Researcher: The target is 2,4-dihydroxyhept-2-ene-1,7-dioic acid aldolase from Alphaproteobacteria, possibly a single domain of it: MSQTTAIVATKNASRYLQQLCKHFAHKVEVEFTRAEGTVTLPFGTCRLSADPEHLSMSGASEADNLPRLERFLENHLARFAFRENPTIEWQRSI

The starting binder is an antibody Fv, numbered sequentially along each chain: VH: EVQLVESGGGLVQPGGSLRLSCEASEITLSDYHMNWVRQAPGKGLEWVSIIYDDGTINYADSVKGRFTISRDNSKNTMYLQMNSLRAEDTAVYYCARTTLDLPFDFWGQGTLVTVSS VL: QSVLTQPPSVSAAPGQKVTISCSGSSSEIEDNLVSWYQQLPGTAPKLLIYDDLFRASGIPDRFSGSKSGTSATLGITGLQTGDEADYYCGTTDHRTGVSVFGGGTKLTVL

In silico complex, binder last:
Amino acid sequence: MSQTTAIVATKNASRYLQQLCKHFAHKVEVEFTRAEGTVTLPFGTCRLSADPEHLSMSGASEADNLPRLERFLENHLARFAFRENPTIEWQRSI
Amino acid sequence: EVQLVESGGGLVQPGGSLRLSCEASEITLSDYHMNWVRQAPGKGLEWVSIIYDDGTINYADSVKGRFTISRDNSKNTMYLQMNSLRAEDTAVYYCARTTLDLPFDFWGQGTLVTVSS
Amino acid sequence: QSVLTQPPSVSAAPGQKVTISCSGSSSEIEDNLVSWYQQLPGTAPKLLIYDDLFRASGIPDRFSGSKSGTSATLGITGLQTGDEADYYCGTTDHRTGVSVFGGGTKLTVL
Repeated sequence: MSQTTAIVATKNASRYLQQLCKHFAHKVEVEFTRAEGTVTLPFGTCRLSADPEHLSMSGASEADNLPRLERFLENHLARFAFRENPTIEWQRSI
Repeated sequence: EVQLVESGGGLVQPGGSLRLSCEASEITLSDYHMNWVRQAPGKGLEWVSIIYDDGTINYADSVKGRFTISRDNSKNTMYLQMNSLRAEDTAVYYCARTTLDLPFDFWGQGTLVTVSS
Repeated sequence: QSVLTQPPSVSAAPGQKVTISCSGSSSEIEDNLVSWYQQLPGTAPKLLIYDDLFRASGIPDRFSGSKSGTSATLGITGLQTGDEADYYCGTTDHRTGVSVFGGGTKLTVL
């Protein structure tokens, strides 16, 4: 299993976390609060956490699926954050 | 229950102008991103323009400088002002909604614009 | 304006399965989320699939979407004569709001 993390500087972290989780609710397995969330997709899993200045997105998948998971999450955040257009940079872990 | 009704189509000469309307019911247009999409007879879908919920606007390159999208929130109506019309603008014009969750999730039934000498 | 590539037509018998492909550049397909639309004869398009793989409300599970690299695929199983329609893929650049549709695929159920 391969892992990746993006830490996004934003004052809207909790709002984006909830928007992402609500979007996926009833389509895939999702649990969330204002500060933490988990989303289980067919091709990987995502853990979200929010504090007043950061949204953290941590993904895990089979290695071949990791680029798809990163782009999928990035596209969804970009849609909800279209006005702010935050920089999203992924760091893969060993 | 949600309805989008386009109107204002018709026959117009090349170089002419026409204004299309899209009136909504059961939703407030300014809560959503709204699009114009056109379909020439027997052809595929072509995106034309978007107005975001916050009023930000963009256009397809083929219509920039000639078409203007706008919205009148008091009438819950979106418009497309079409100037300098050309034969290739002949199409059925649809209005369609995009939400933060769903792309083009609701469409009107369209209004036909025919540009012909 | 850009057009995503779809086969012009496909056909199959009732009860069978078909797939419809949609291809484009990395920036159109790989980097964006793909949606699929059904247009029955004489009607407006209807959203079938969004976010590469999720069905819109009321769409039966015999419709499915997938994506690999620069190619997206709509799958339809258990074909019915009422599925005879034109099918379009689409993408939106969320930064600009610019949307691109495929050229369309006519499905004939024989």

What is the site like?

Modeller: It is mostly helical, with basic Lys27, Arg71, Arg79 and Arg83, polar His23, Asn75 and His76, and aromatic Phe24, Phe72, Phe80 and Phe82. I label binder residues heavy-chain or light-chain; unlabelled ones are the target's. Every structure and binding outcome here is computed, not measured.

Researcher: What does lysine in place of heavy-chain Asp54 do, together with histidine in place of light-chain Asn32? The aspartate forms a salt bridge with Arg83, and the asparagine grazes Asn75.

Modeller: The mutant ties with the starting design in silico and is set aside. The lysine lies against Arg83 despite their like charges, and the histidine still only grazes Asn75. That salt bridge seems dispensable.

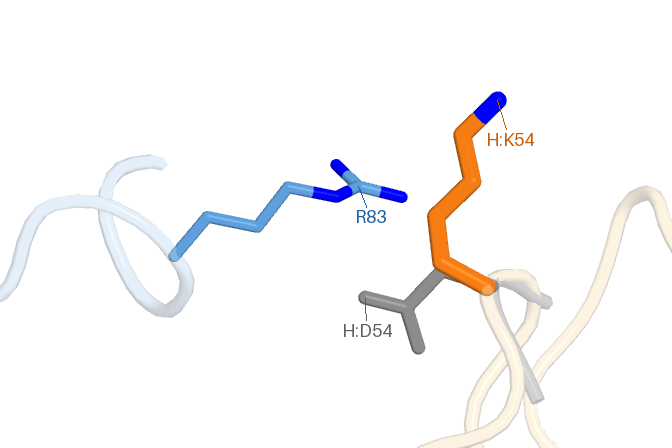
Lysine (orange) in place of heavy-chain Asp54 (gray), with target Arg83 (blue). Each close-up shows one of several predicted models, with close polar atoms joined by dashes; the text counts only contacts that most of the models share.

Researcher: How about phenylalanine in place of heavy-chain His33, which rests on Phe82, and tryptophan in place of light-chain Phe54, which meets Phe24, Lys27 and Val28?

Modeller: This pair outperforms the start in silico, so both are carried forward. The phenylalanine stays on Phe82, while the tryptophan keeps Lys27 and Val28, leaves Phe24 and reaches Pro42 and Phe72. Better nonpolar packing is plausible, though neither substitution can be credited alone.

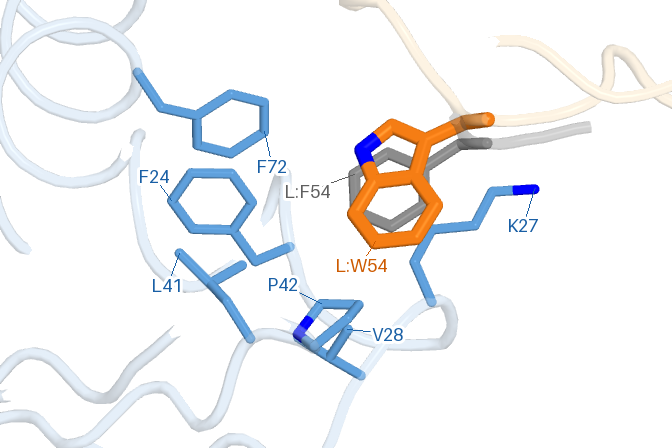
Tryptophan in place of light-chain Phe54, with target Phe24, Lys27, Val28, Leu41, Pro42 and Phe72.

Researcher: And methionine in place of light-chain Asn32, at the edge of Asn75?

Modeller: It matches the best design so far in silico and is not kept. Its hydrogen bond to Asn75 comes from the backbone, so the longer side chain probably adds little.

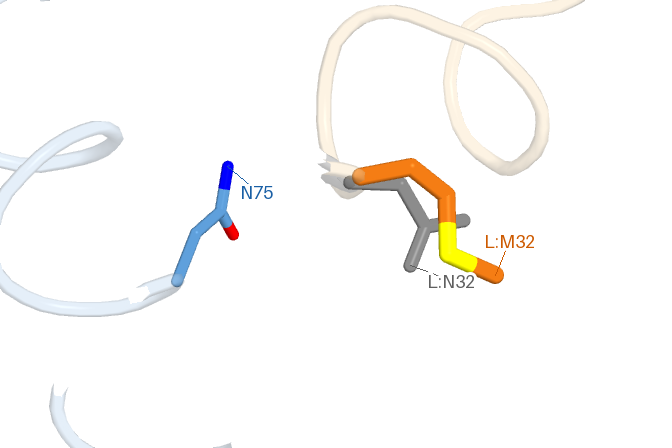
Methionine in place of light-chain Asn32, with target Asn75.

Researcher: Suppose that methionine comes with asparagine in place of light-chain Asp51, which hydrogen-bonds to His23 and His76 and forms a salt bridge with Arg79.

Modeller: The mutant underperforms in silico by a wide margin and is dropped. The asparagine hydrogen-bonds to all three partners but cannot form the salt bridge. Since the methionine alone is neutral, the missing negative charge is the likely cause.

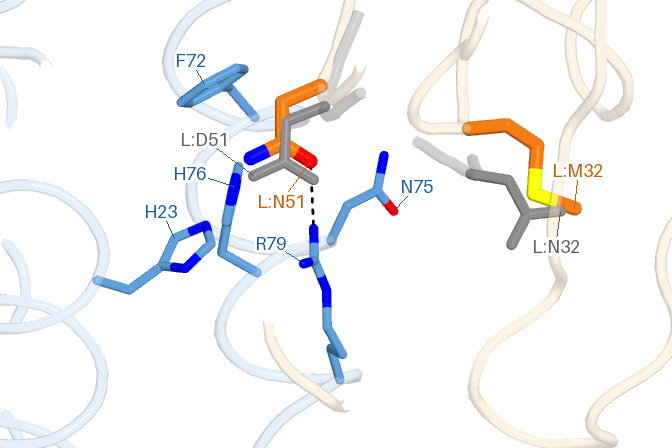
Asparagine in place of light-chain Asp51 and methionine in place of light-chain Asn32, with target His23, Asn75, His76 and Arg79.

Researcher: Light-chain Ser26 just brushes Arg71. What happens with aspartate in its place?

Modeller: The prediction is about the same, and serine stays. The aspartate finds no lasting target contact, so its charge apparently goes unused.

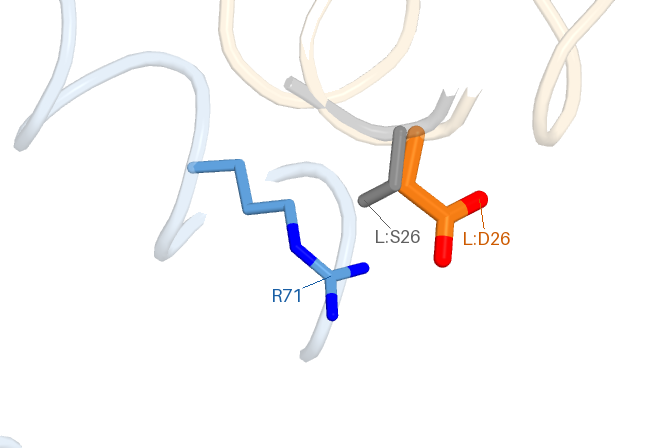
Aspartate in place of light-chain Ser26, with target Arg71.

Researcher: What about isoleucine in place of light-chain Asp51, the partner of His23, His76 and Arg79, plus asparagine in place of light-chain Arg95, which leans on Asn85?

Modeller: It underperforms severely in silico, and neither is retained. No reliable bound arrangement emerges, so new contacts are unknown. Isoleucine offers neither charge nor side-chain hydrogen bonds, a likely problem here, although the other substitution may contribute.

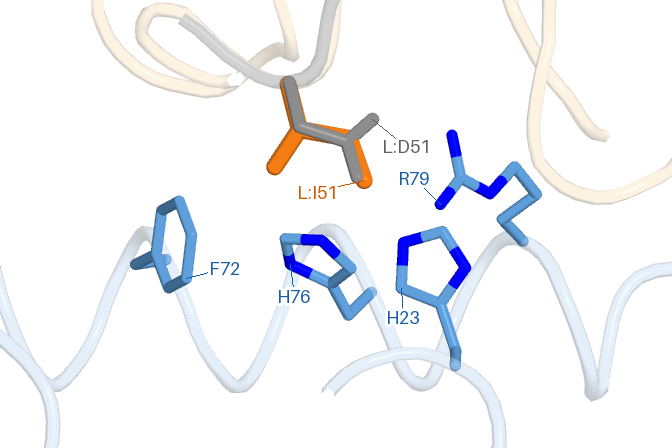
Isoleucine in place of light-chain Asp51, overlaid on the earlier design's pose, with target His23, Phe72, His76 and Arg79.

Researcher: Heavy-chain Leu100 nestles against Arg79, Phe80 and Phe82, with a backbone hydrogen bond to Arg79. How does tryptophan in its place fare?

Modeller: Tryptophan underperforms in silico, so leucine remains. The ring keeps Phe80 and reaches Gln19, Lys22 and His23, but the Arg79 and Phe82 contacts disappear. It is probably too bulky for the leucine's niche.

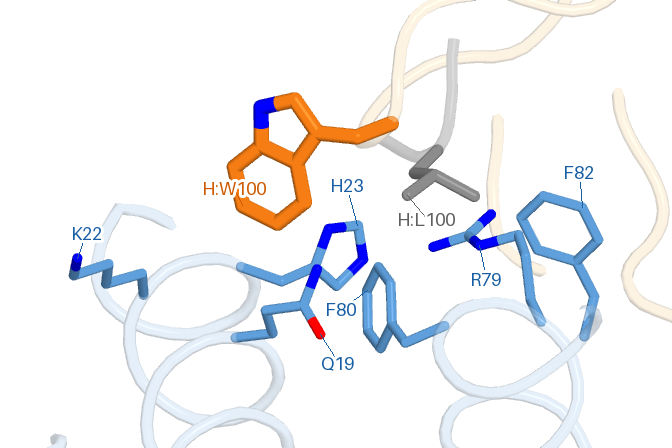
Tryptophan in place of heavy-chain Leu100, with target Gln19, Lys22, His23, Arg79, Phe80 and Phe82.

Researcher: Consider lysine in place of light-chain Asp51, beside Arg79 and the histidines, with aspartate in place of light-chain Trp54, which covers Lys27, Val28, Pro42 and Phe72.

Modeller: In silico this mutant greatly underperforms and is discarded. It cannot be placed on the target with confidence. Lysine could repel Arg79, and aspartate would remove a broad nonpolar surface, but their effects cannot be separated.

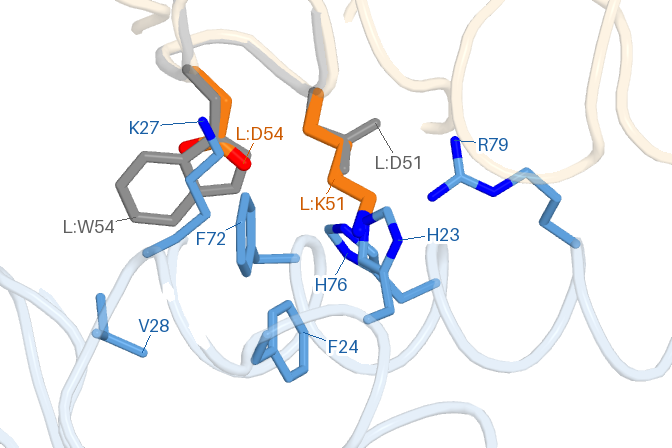
Lysine in place of light-chain Asp51 and aspartate in place of light-chain Trp54, overlaid on the earlier design's pose, with target His23, Lys27, Phe72 and Arg79.

Researcher: And isoleucine in place of light-chain Leu33, which sits against Phe72, Asn75 and His76?

Modeller: It underperforms heavily in silico, and leucine is kept. Isoleucine holds Asn75 and His76 but loses Phe72. The two are isomers, so branching nearer the backbone probably spoils the fit.

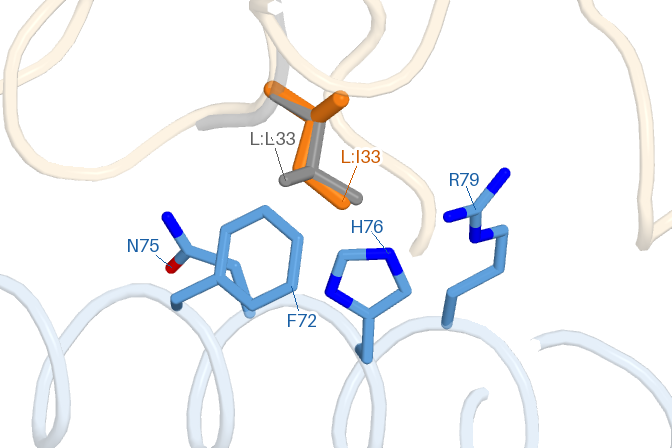
Isoleucine in place of light-chain Leu33, with target Phe72, Asn75, His76 and Arg79.

Researcher: What follows from isoleucine in place of heavy-chain Asp53, salt-bridged to Arg83, and tyrosine in place of light-chain His94, which rests on Arg79?

Modeller: They draw level with the best design so far in silico and are not adopted. The isoleucine meets Phe82, and the tyrosine stays on Arg79. Both heavy-chain salt bridges to Arg83 vanish, suggesting that they matter little or that new packing compensates.

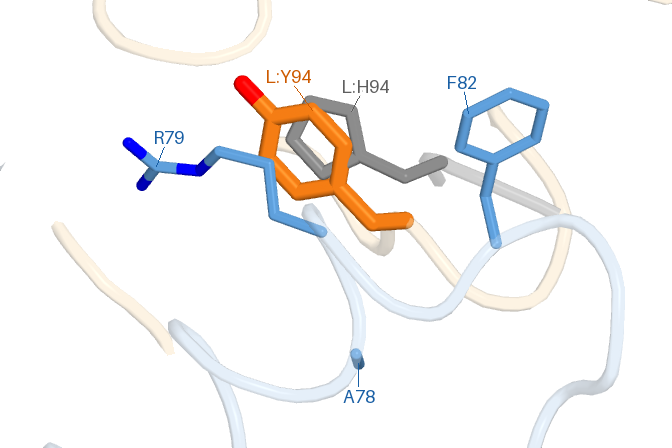
Tyrosine in place of light-chain His94, with target Ala78, Arg79 and Phe82.

Researcher: How about threonine in place of light-chain Asp52, which only skims Phe72?

Modeller: That mutant underperforms in silico and is left behind. The threonine has no stable target contact, and neighbouring light-chain Leu53 loses Phe72. The aspartate may help shape the loop, but its own contacts do not explain the result.

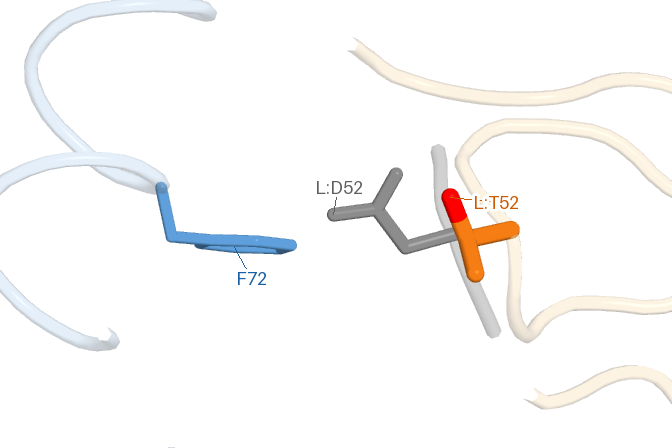
Threonine in place of light-chain Asp52, with target Phe72.

Researcher: Take leucine in place of heavy-chain Asp101, which hydrogen-bonds to His23, with serine in place of light-chain Tyr50, a framework residue lightly touching His23 and Lys27.

Modeller: Together they underperform sharply in silico, so both are rejected. The leucine lies against His23 and Phe80 and bonds to Arg79 through its backbone, but the His23 hydrogen bond is gone, and the serine makes no steady contact. Losing either that bond or the tyrosine's bulk could be responsible.

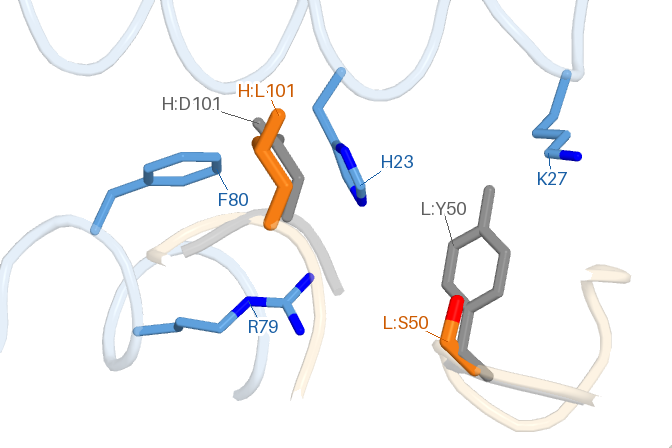
Leucine in place of heavy-chain Asp101 and serine in place of light-chain Tyr50, with target His23, Lys27, Arg79 and Phe80.

Researcher: What of lysine in place of heavy-chain Tyr52, which contacts Phe82, alongside tyrosine in place of light-chain His94, against Arg79?

Modeller: Little changes in silico, and the best design so far stands. The lysine hardly reaches Phe82, while the new tyrosine covers both Arg79 and Phe82, perhaps offsetting the loss.

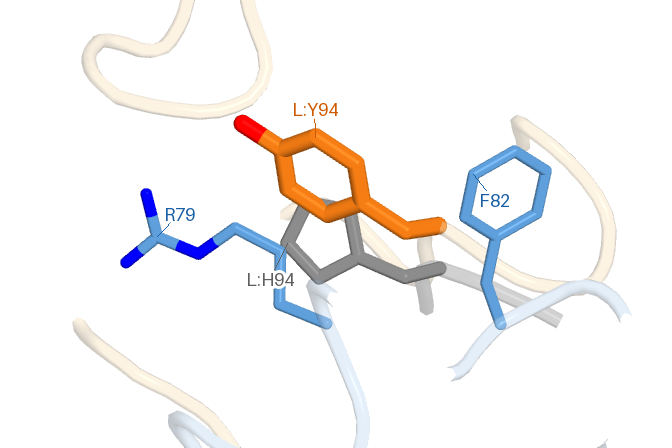
Tyrosine in place of light-chain His94, with target Arg79 and Phe82.

Researcher: Suppose isoleucine in place of light-chain Leu33, by Phe72, Asn75 and His76, comes with glutamine in place of light-chain Arg95, by Asn85.

Modeller: The combination underperforms the best design so far in silico and is not kept. Isoleucine again misses Phe72. The glutamine touches Phe82 and Asn85 and hydrogen-bonds to the Phe82 backbone, which may explain why the drop is smaller than with isoleucine alone.

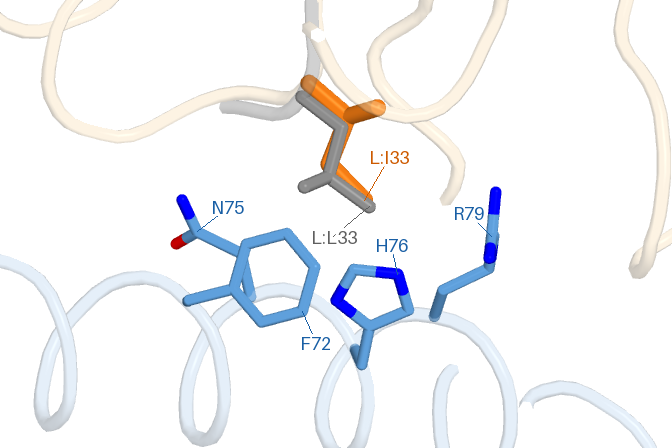
Isoleucine in place of light-chain Leu33, with target Phe72, Asn75, His76 and Arg79.

Researcher: And arginine in place of light-chain Thr96, which has no persistent contact with the target?

Modeller: Arginine outperforms threonine in silico and is carried forward. It has no persistent contact either, but light-chain His94 and light-chain Arg95 now settle against Phe82. The benefit may come through the loop's shape, as no direct contact accounts for it.

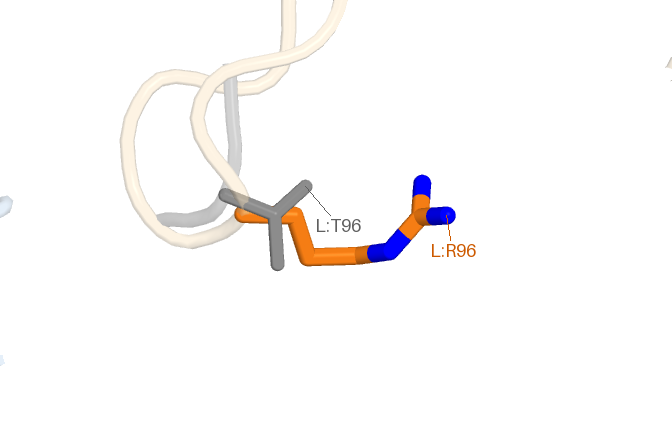
Arginine in place of light-chain Thr96, with no target residue near enough to draw.

Researcher: What about glutamate in place of light-chain Leu33, against Phe72, Asn75 and His76, with leucine in place of light-chain Trp54, now touching Phe24, Lys27, Val28 and Phe72?

Modeller: This mutant underperforms in silico, so neither stays. The glutamate gains a hydrogen bond to His76 and a salt bridge to Arg79, but the new leucine retains only Phe24, and both positions lose Phe72. The polar gains apparently fail to repay the lost packing.

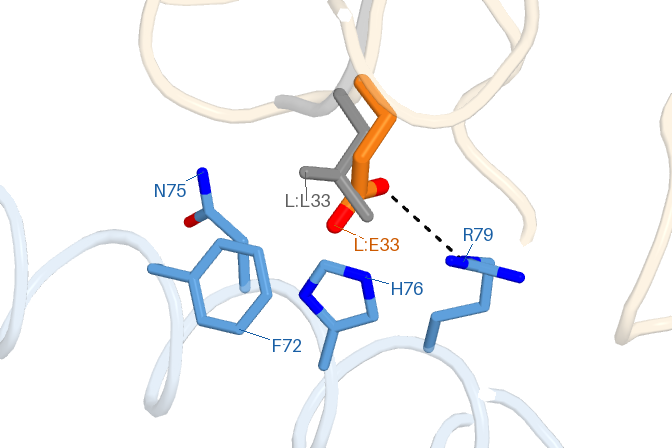
Glutamate in place of light-chain Leu33, with target Phe72, Asn75, His76 and Arg79.

Researcher: Which design is best overall?

Modeller: The one with phenylalanine in place of heavy-chain His33, tryptophan in place of light-chain Phe54 and arginine in place of light-chain Thr96. It far outperforms the start in silico, with a confidently predicted interface.

Its sequence is: VH: EVQLVESGGGLVQPGGSLRLSCEASEITLSDYFMNWVRQAPGKGLEWVSIIYDDGTINYADSVKGRFTISRDNSKNTMYLQMNSLRAEDTAVYYCARTTLDLPFDFWGQGTLVTVSS VL: QSVLTQPPSVSAAPGQKVTISCSGSSSEIEDNLVSWYQQLPGTAPKLLIYDDLWRASGIPDRFSGSKSGTSATLGITGLQTGDEADYYCGTTDHRRGVSVFGGGTKLTVL

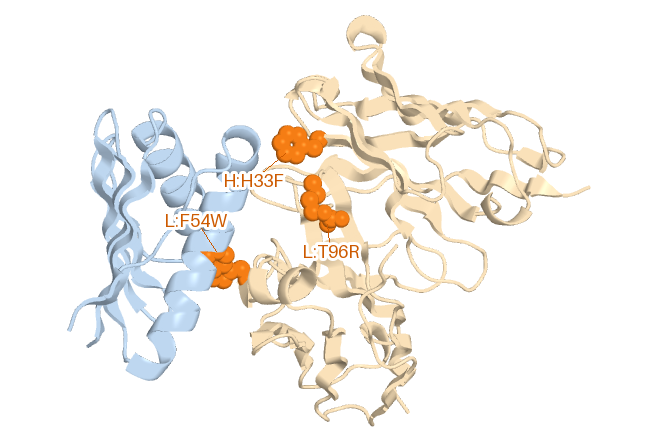
The final complex, with the target pale blue, the binder pale orange and the substituted side chains as orange spheres.

Researcher: What does this target want from a binder?

Modeller: The predictions favor an acidic anchor surrounded by well-fitted nonpolar side chains. Light-chain Asp51 supplies the charge, facing His23, His76 and Arg79. Around it, they favor light-chain Leu33 and a large aromatic like light-chain Trp54, both reaching Phe72, and heavy-chain Leu100 against Arg79, Phe80 and Phe82. Light-chain Asp52 and light-chain Arg96 seem to help indirectly. Support for heavy-chain Phe33, heavy-chain Asp101, light-chain Tyr50 and the tryptophan comes only from paired substitutions.

The Arg83 salt bridges, light-chain Asn32 and light-chain His94 look more forgiving. The predictions argue against neutralizing or reversing the anchor's charge, changing the branching of light-chain Leu33, putting a bulky ring at heavy-chain position 100, or trading packing on Phe72 for extra polar contacts.